Antibody Fv designs against phosphocarrier protein HPr

The target is phosphocarrier protein HPr from Bacillota: MVEQNVIVKNETGLHARPAASLVQFVKNFDGKVELIKDGKTANAKSIFNVMALGISQDTEVTVRLDGENEEENLKKLVEFIENLED

The starting Fv, numbered sequentially along each chain, is: VH: EVQLVQSGAEVKKPGSSVKVSCKASGYTFTDYSMHWVRQAPGQGLEWIGEIFPNNGNTNYNQKFKDRATLTVDKSTSTAYMELSSLRSEDTAVYYCARLDDDDNYRLYLGIWGQGTLVTVSS VL: DIQMTQSPSSVSASVGDRVTITCKASQGDRKFLAWYQQKPGKSPKLLIYAAGNLHSGVPSRFSDSGSGTDFTLTISSLQPEDFATYFCQQAYGPSLTFGGGTKVEIK

In silico complex, binder last:
């Protein structure tokens, strides 16, 4: 199990199209993929869970993975989030 | 069958508050966000905000951020919209609405309550 | 917030006419656009969502199209039950935004 903090920088945060893009990006990752904000945990494979966190621009979130290739997938997901566009 | 049933019409004085209820049935209440939309007489639709019943998180239209409060009661599957400091221009029909299907990554309001007329007059 | 401009504000047409209604968004994607029908005294009813998907029970005479941030609802052959006000709505950003509405009047 690995985790890292990342700041969401795009204007709309993790809503609508960016949230759908994130869910699509991780849907085939092995194991658990989680976003954590203020002690609340969301399954990153569920768009409802992601949107329910209320992640807006400039929000710091914890990305946590537990599965095969978790270290490589964490790097990919952190980079994906840092480069999100609206 | 999924249903949203709202509280009855209200007549309010300027400066007071109103709290509209929306009772949900026919689905797992905590699996879908609840949206609130209003419509002034003869005018278009205006989104007020949404609430996520699973954790209570809210997302408000900036216009209403300081006056609107969205809450839920999970035990009764009921959502509430409270609007404070009422003015005559707040006279409108207030709707609750739920997303049609979250599995399609589509964010569209397929299920609507019947509407609650709130009239603000001196 | 994403701005939605809907036109025309009203149209008078005869049964059988082709009616087009347009929306312009300041930002957006047809995949996050929906069209609603509202009859007097009733709640809005979802017609079309996510780039041309007809909601259950919506007749095939309703369709949408779009290029960039310009979107169009078409009623290919207007029927008496199509007298209503129509709204576009986007969900591209964190806020939902509706167009100002188009009232379709049957002559």

All structures and binding outcomes here are computational predictions, and none has been measured.

Design 1. The edit is F to W at light position 32, in CDR-L1, where the phenylalanine lies against target R17. Upon this edit, the complex is predicted to form more readily than with the starting Fv. The tryptophan keeps that contact and reaches target A20, probably because its larger ring covers more of the helix. Light Y92 also gains a backbone hydrogen bond to target R17. This becomes the current lead.

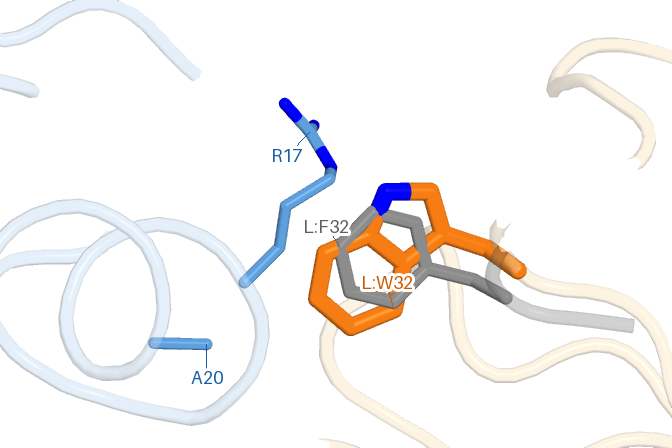
F to W at light position 32, with the old binder overlaid on the new pose, the old side chain gray, the new one orange, and target R17 and A20 blue. Here and below, any dashes link polar atoms that lie close in one sampled model; a bond that most other predictions lack is treated as absent in the text.

Design 2. The edits are L to V at heavy position 107 and R to Y at light position 30. Heavy L107, in CDR-H3, contacts target A16 and M51, while light R30 has no stable partner on the target. If these edits go ahead, the current lead is expected to remain by far the better binder. The variant cannot be placed reliably on the target, so contacts cannot explain the loss.

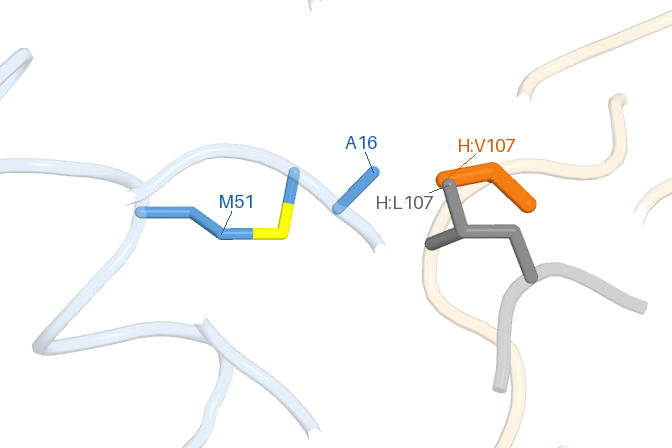
L to V at heavy position 107, with target A16 and M51.

Design 3. The edits are S to N at heavy position 33 and Y to F at light position 92. Heavy S33 grazes target F48, and light Y92, in CDR-L3, rests against target R17 with a backbone hydrogen bond. The variant is predicted to lose much affinity and is dropped. Its binding position is uncertain, and the cost could come from either the larger heavy side chain or the missing tyrosine hydroxyl.

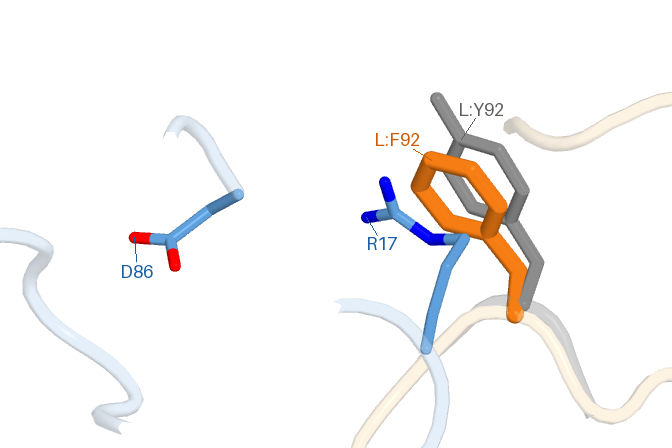
Y to F at light position 92, with the variant overlaid on the earlier pose, beside target R17 and D86.

Design 4. The edits are P to R at heavy position 53, which makes no lasting target contact, and Y to Q at light position 92, which lies against target R17. Relative to the current lead, predicted binding deteriorates sharply, and neither edit is kept. No dependable model of the complex emerges. Losing the proline may reshape CDR-H2, or the light tyrosine may be hard to replace.

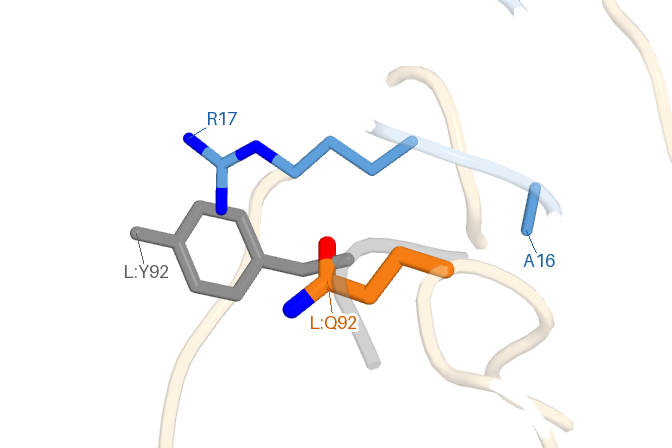
Y to Q at light position 92, with target A16 and R17.

Design 5. The edits are Y to G at heavy position 105 and A to H at light position 91, where the old residues only brush target A20 and R17, respectively. Predicted binding goes up greatly, making this the current lead. The Fv shifts, and light H91 meets target A16. Heavy Y32 and L99 take over from heavy F52 and N54 at target F48, and heavy D101 reaches target I47. Removing a bulky ring may let CDR-H3 settle closer, though the histidine could matter as much.

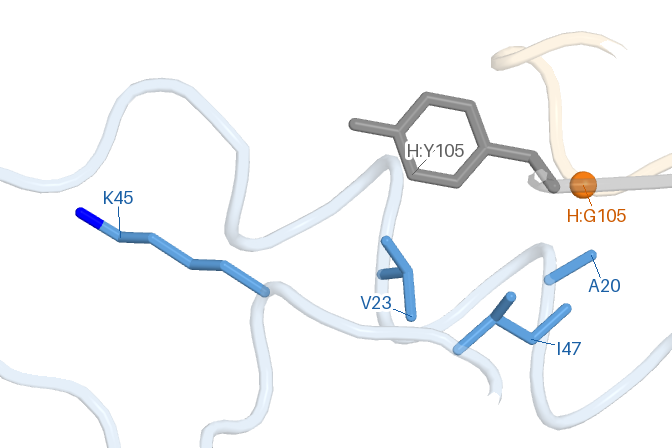
Y to G at heavy position 105, with target A20, V23, K45 and I47.

Design 6. The edit is G to W at heavy position 105, where glycine makes faint contact with target A20, Q24 and I47. Upon this edit, the modelled complex forms less readily, so the glycine stays. Despite its size, tryptophan only skims target A20 and Q24, and heavy D101 loses target I47 and F48. The rigid ring may hold the loop away from this hydrophobic patch.

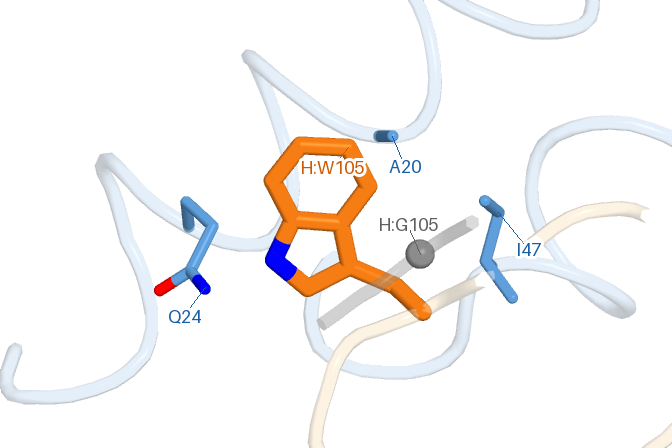
G to W at heavy position 105, with target A20, Q24 and I47.

Design 7. The edits are F to I at heavy position 52 and L to V at heavy position 107. Heavy F52, in CDR-H2, covers target M51 and A52, and heavy L107 touches target A16, I47 and M51. With these edits made, the current lead is predicted to remain the better binder. The Fv moves, the isoleucine meets target F48, N49 and A52, and the valine misses target A16. Heavy N55 and N57 trade their hydrogen bonds to the backbone of target A52 for other partners. The smaller side chains probably support the earlier arrangement less well.

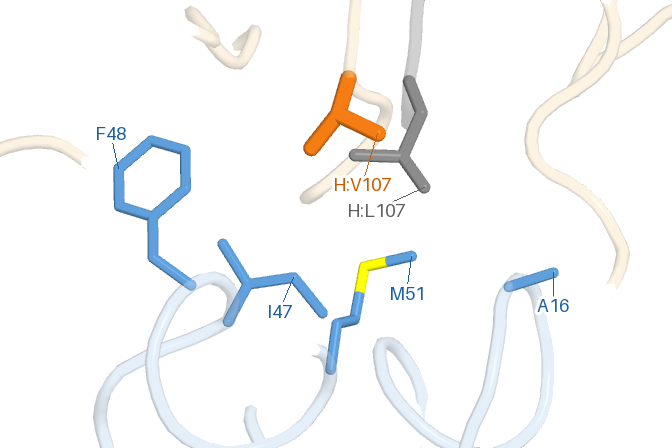
L to V at heavy position 107, with target A16, I47, F48 and M51.

Design 8. The edit is F to Y at heavy position 52, which sits against target M51 and A52. The variant is expected to lose affinity and is set aside. Tyrosine touches the same residues, so the contacts do not explain the result. One possibility is that its hydroxyl is poorly accommodated beside this nonpolar surface.

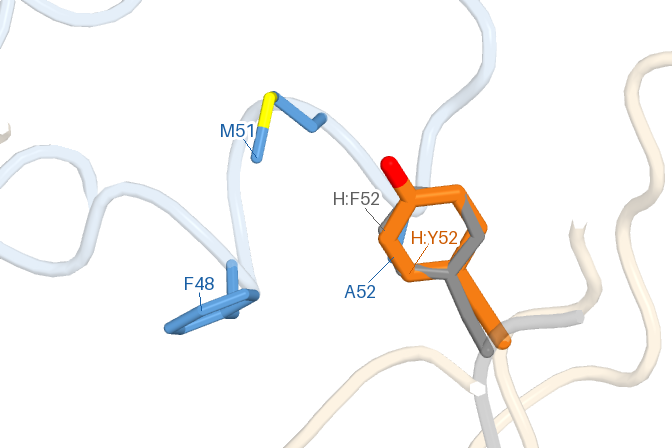
F to Y at heavy position 52, with target F48, M51 and A52.

Design 9. The edits are D to E at heavy position 103, G to E at heavy position 105 and P to S at light position 94. Heavy D103 grazes target Q24 and K27, heavy G105 skims target A20, Q24 and I47, and light P94 contacts target H15. Relative to the current lead, computed binding improves, and all three edits carry forward. Heavy E105 now lies along target A20, V23 and I47, while the other edited positions keep their contacts and heavy L107 loses target A16. The flexible carbon stem of glutamate may fill space that glycine leaves empty, although its share is not isolated here.

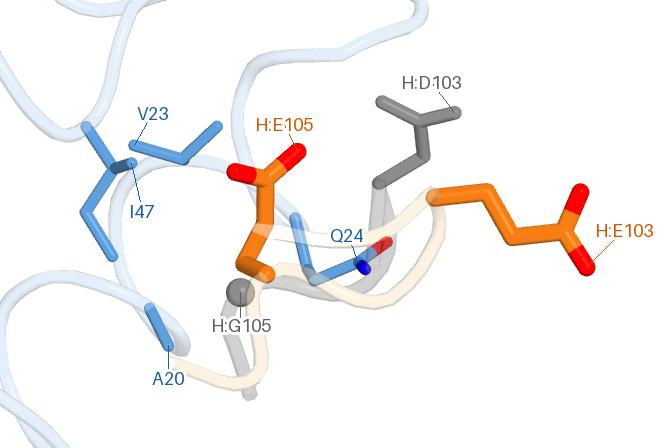
G to E at heavy position 105 and D to E at heavy position 103, with target A20, V23, Q24 and I47.

Design 10. The edits are Y to P at heavy position 32, which contacts target F48 from CDR-H1, and F to L at heavy position 52, which covers target M51 and A52. Predicted binding goes down steeply, and the current lead stands. The proline still meets target F48, but the leucine only brushes target H15 and M51. The Fv shifts and forms new hydrogen bonds, while heavy N57 loses target A52 and heavy D101 loses target I47 and F48. Either a distorted CDR-H1 or the loss of aromatic surface could be responsible.

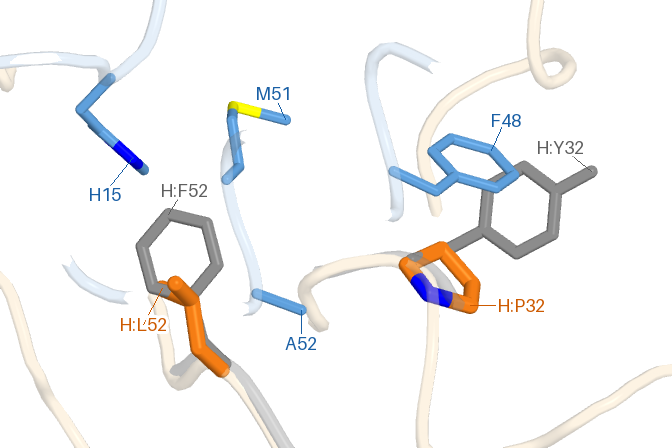
F to L at heavy position 52 and Y to P at heavy position 32, with the old binder overlaid on the new pose, beside target H15, F48, M51 and A52.

Design 11. The edit is L to M at heavy position 107, which rests on target I47 and M51. Upon this edit, the complex is predicted to form about as readily, and the leucine stays. Methionine reaches the same residues, though heavy D101 loses target I47. A flexible hydrophobic side chain of similar size appears to serve about equally well.

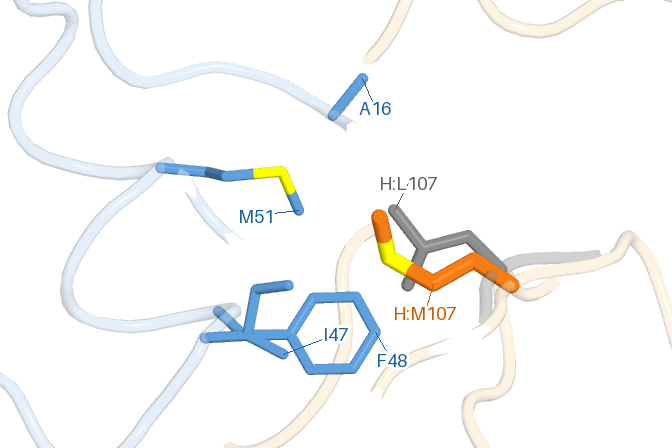
L to M at heavy position 107, with target A16, I47, F48 and M51.

Design 12. The edits, all in the heavy chain, are S to V at position 33, E to Y at position 105 and L to Y at position 107. The serine contacts target F48, the glutamate target A20, V23 and I47, and the leucine target I47 and M51. If these edits go ahead, the current lead is expected to remain much the better binder. These contacts all survive, with heavy Y105 adding target Q24 and heavy Y107 adding target A16, so they do not explain the drop. Crowding or the lost negative charge may contribute.

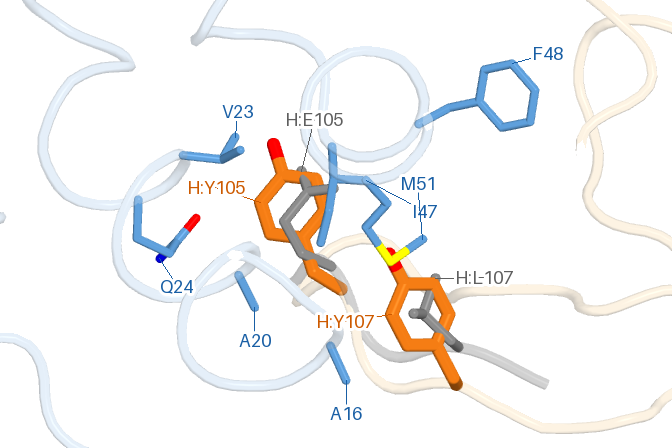
E to Y at heavy position 105 and L to Y at heavy position 107, with target A16, A20, V23, Q24, I47, F48 and M51.

Design 13. The edits are D to Y at heavy position 101 and N to H at heavy position 104, both in CDR-H3. The aspartate lies against target I47 and F48, and the asparagine grazes target Q24. The variant is predicted to gain affinity and becomes the current lead. Both new residues keep those contacts, and heavy E105 gains a hydrogen bond to target Q24. Heavy F52 and N54 return to target F48 in place of heavy Y32 and L99. An aromatic ring plausibly suits this nonpolar patch better than a carboxylate, but neither edit is tested alone.

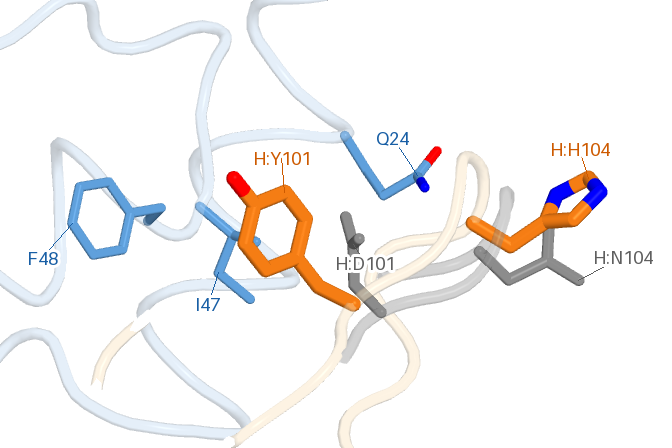
D to Y at heavy position 101 and N to H at heavy position 104, with target Q24, I47 and F48.

Design 14. The edit is W to L at light position 32, where tryptophan spans target A16, R17 and A20. Relative to the current lead, modelled binding deteriorates, so the tryptophan stays. Leucine reaches only target R17, and heavy E105 loses its hydrogen bond to target Q24 and salt bridge with target K27. As in design 1, the broader ring seems to cover this helix better.

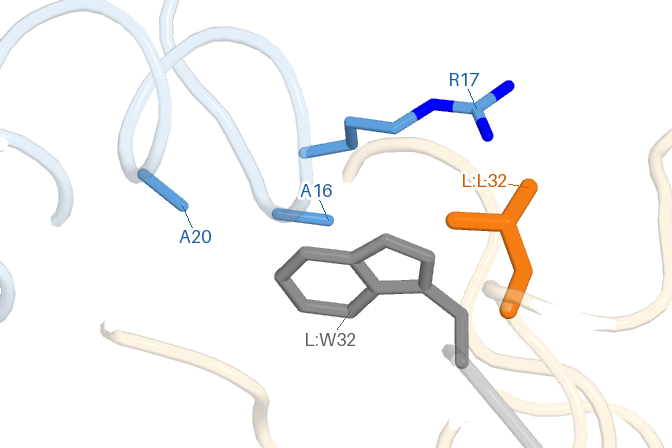
W to L at light position 32, with target A16, R17 and A20.

Design 15. The edit is D to Y at light position 29, in CDR-L1, where aspartate forms a salt bridge with target R17. Predicted binding goes down, and the edit is dropped. The tyrosine lies against target D86 instead, and heavy E105 loses its polar links to target Q24 and K27. New contacts from light K31 to target R17 and light Y92 to target E11 apparently do not make up for the lost charge pairing.

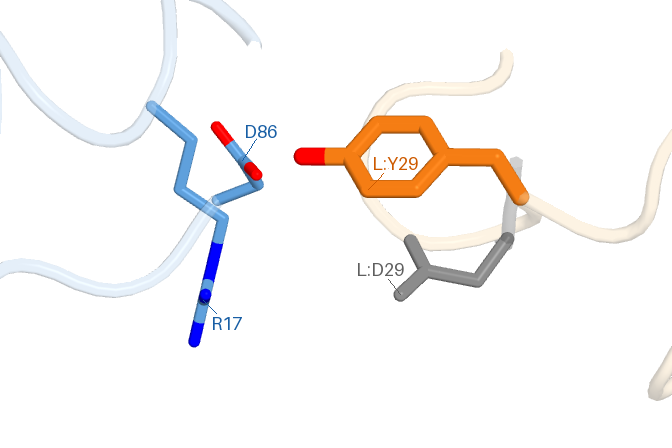
D to Y at light position 29, with the old binder overlaid on the new pose, beside target R17 and D86.

Design 16. The edit is E to G at heavy position 105. The glutamate runs along target A20, V23 and I47, hydrogen bonds to target Q24 and pairs with target K27. Upon this edit, the complex is predicted to form less readily, so the glutamate stays. Glycine only skims target A20 and I47, and heavy E103 loses its backbone hydrogen bond to target K27. This single edit supports a role for the glutamate itself, probably through both its stem and its charge.

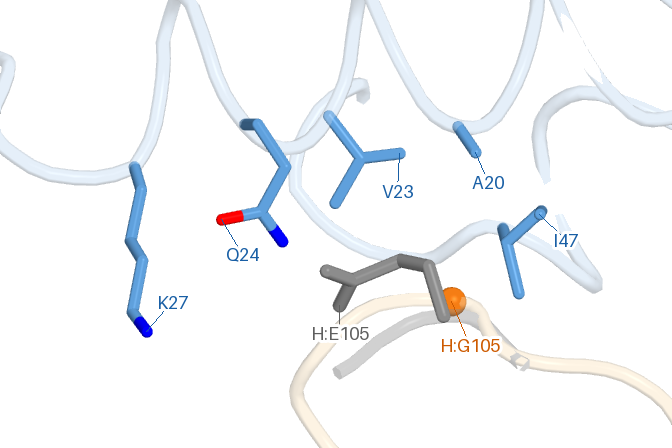
E to G at heavy position 105, with target A20, V23, Q24, K27 and I47.

Design 17. The edits are Y to L at heavy position 32, which now only brushes target F48, and G to S at light position 93, which grazes target T12, H15 and A16. With these edits made, the current lead is predicted to remain the far better binder. The leucine stays marginal and the serine settles against target T12, while heavy E105 loses its hydrogen bond to target Q24 and heavy L107 loses target I47. CDR-L3 may need the small size or backbone freedom of glycine, though the heavy edit could also be the cause.

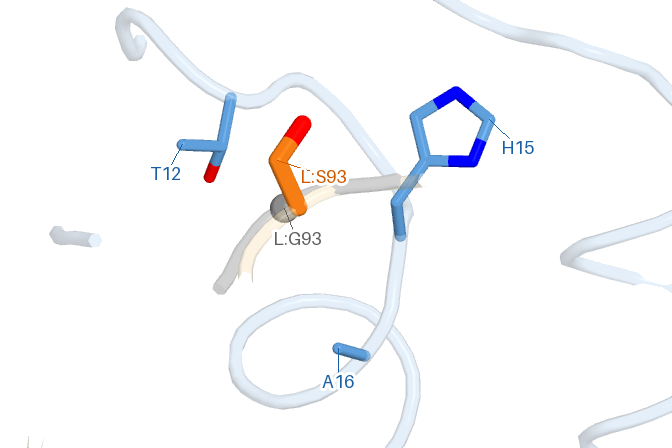
G to S at light position 93, with target T12, H15 and A16.

The best overall is design 13, predicted to bind far better than the starting Fv: VH: EVQLVQSGAEVKKPGSSVKVSCKASGYTFTDYSMHWVRQAPGQGLEWIGEIFPNNGNTNYNQKFKDRATLTVDKSTSTAYMELSSLRSEDTAVYYCARLDYDEHERLYLGIWGQGTLVTVSS VL: DIQMTQSPSSVSASVGDRVTITCKASQGDRKWLAWYQQKPGKSPKLLIYAAGNLHSGVPSRFSDSGSGTDFTLTISSLQPEDFATYFCQQHYGSSLTFGGGTKVEIK

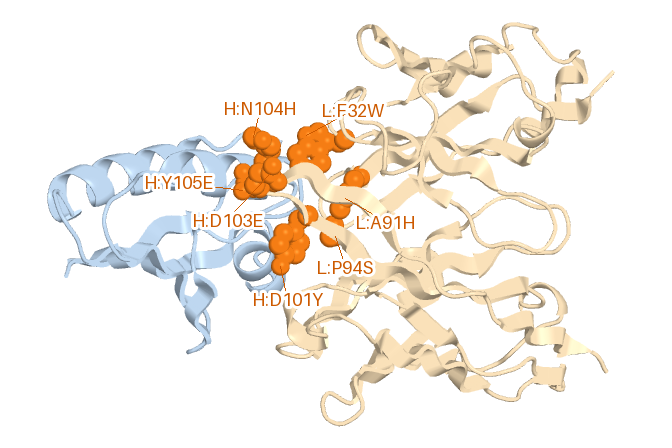
The whole final complex, with the target pale blue, the binder pale orange and the side chains that differ from the start as orange spheres.

The predictions favor hydrophobic cover over target I47, F48, M51 and A52. This comes from phenylalanine at heavy 52, leucine or methionine at heavy 107, and probably tyrosine at heavy 101, which is tested only alongside heavy H104. Heavy N55 and N57 edge this patch with hydrogen bonds to the backbone of target A52.

Along the target stretch from A16 to K27, they favor a broad tryptophan ring at light 32 and acidic partners for the basic residues: aspartate at light 29 for target R17, and glutamate at heavy 105 for target K27. Light H91, Y92, G93 and S94 face target T12, H15 and A16, although the evidence for each comes only from combined edits.

The predictions disfavor large aromatic rings at heavy 105, an added hydroxyl at heavy 52, smaller side chains at light 32 and the loss of either salt bridge. Less certainly, because other edits accompany them, they also disfavor aliphatic residues at heavy 52, valine or tyrosine at heavy 107, and replacing heavy Y32, light Y92 or light G93.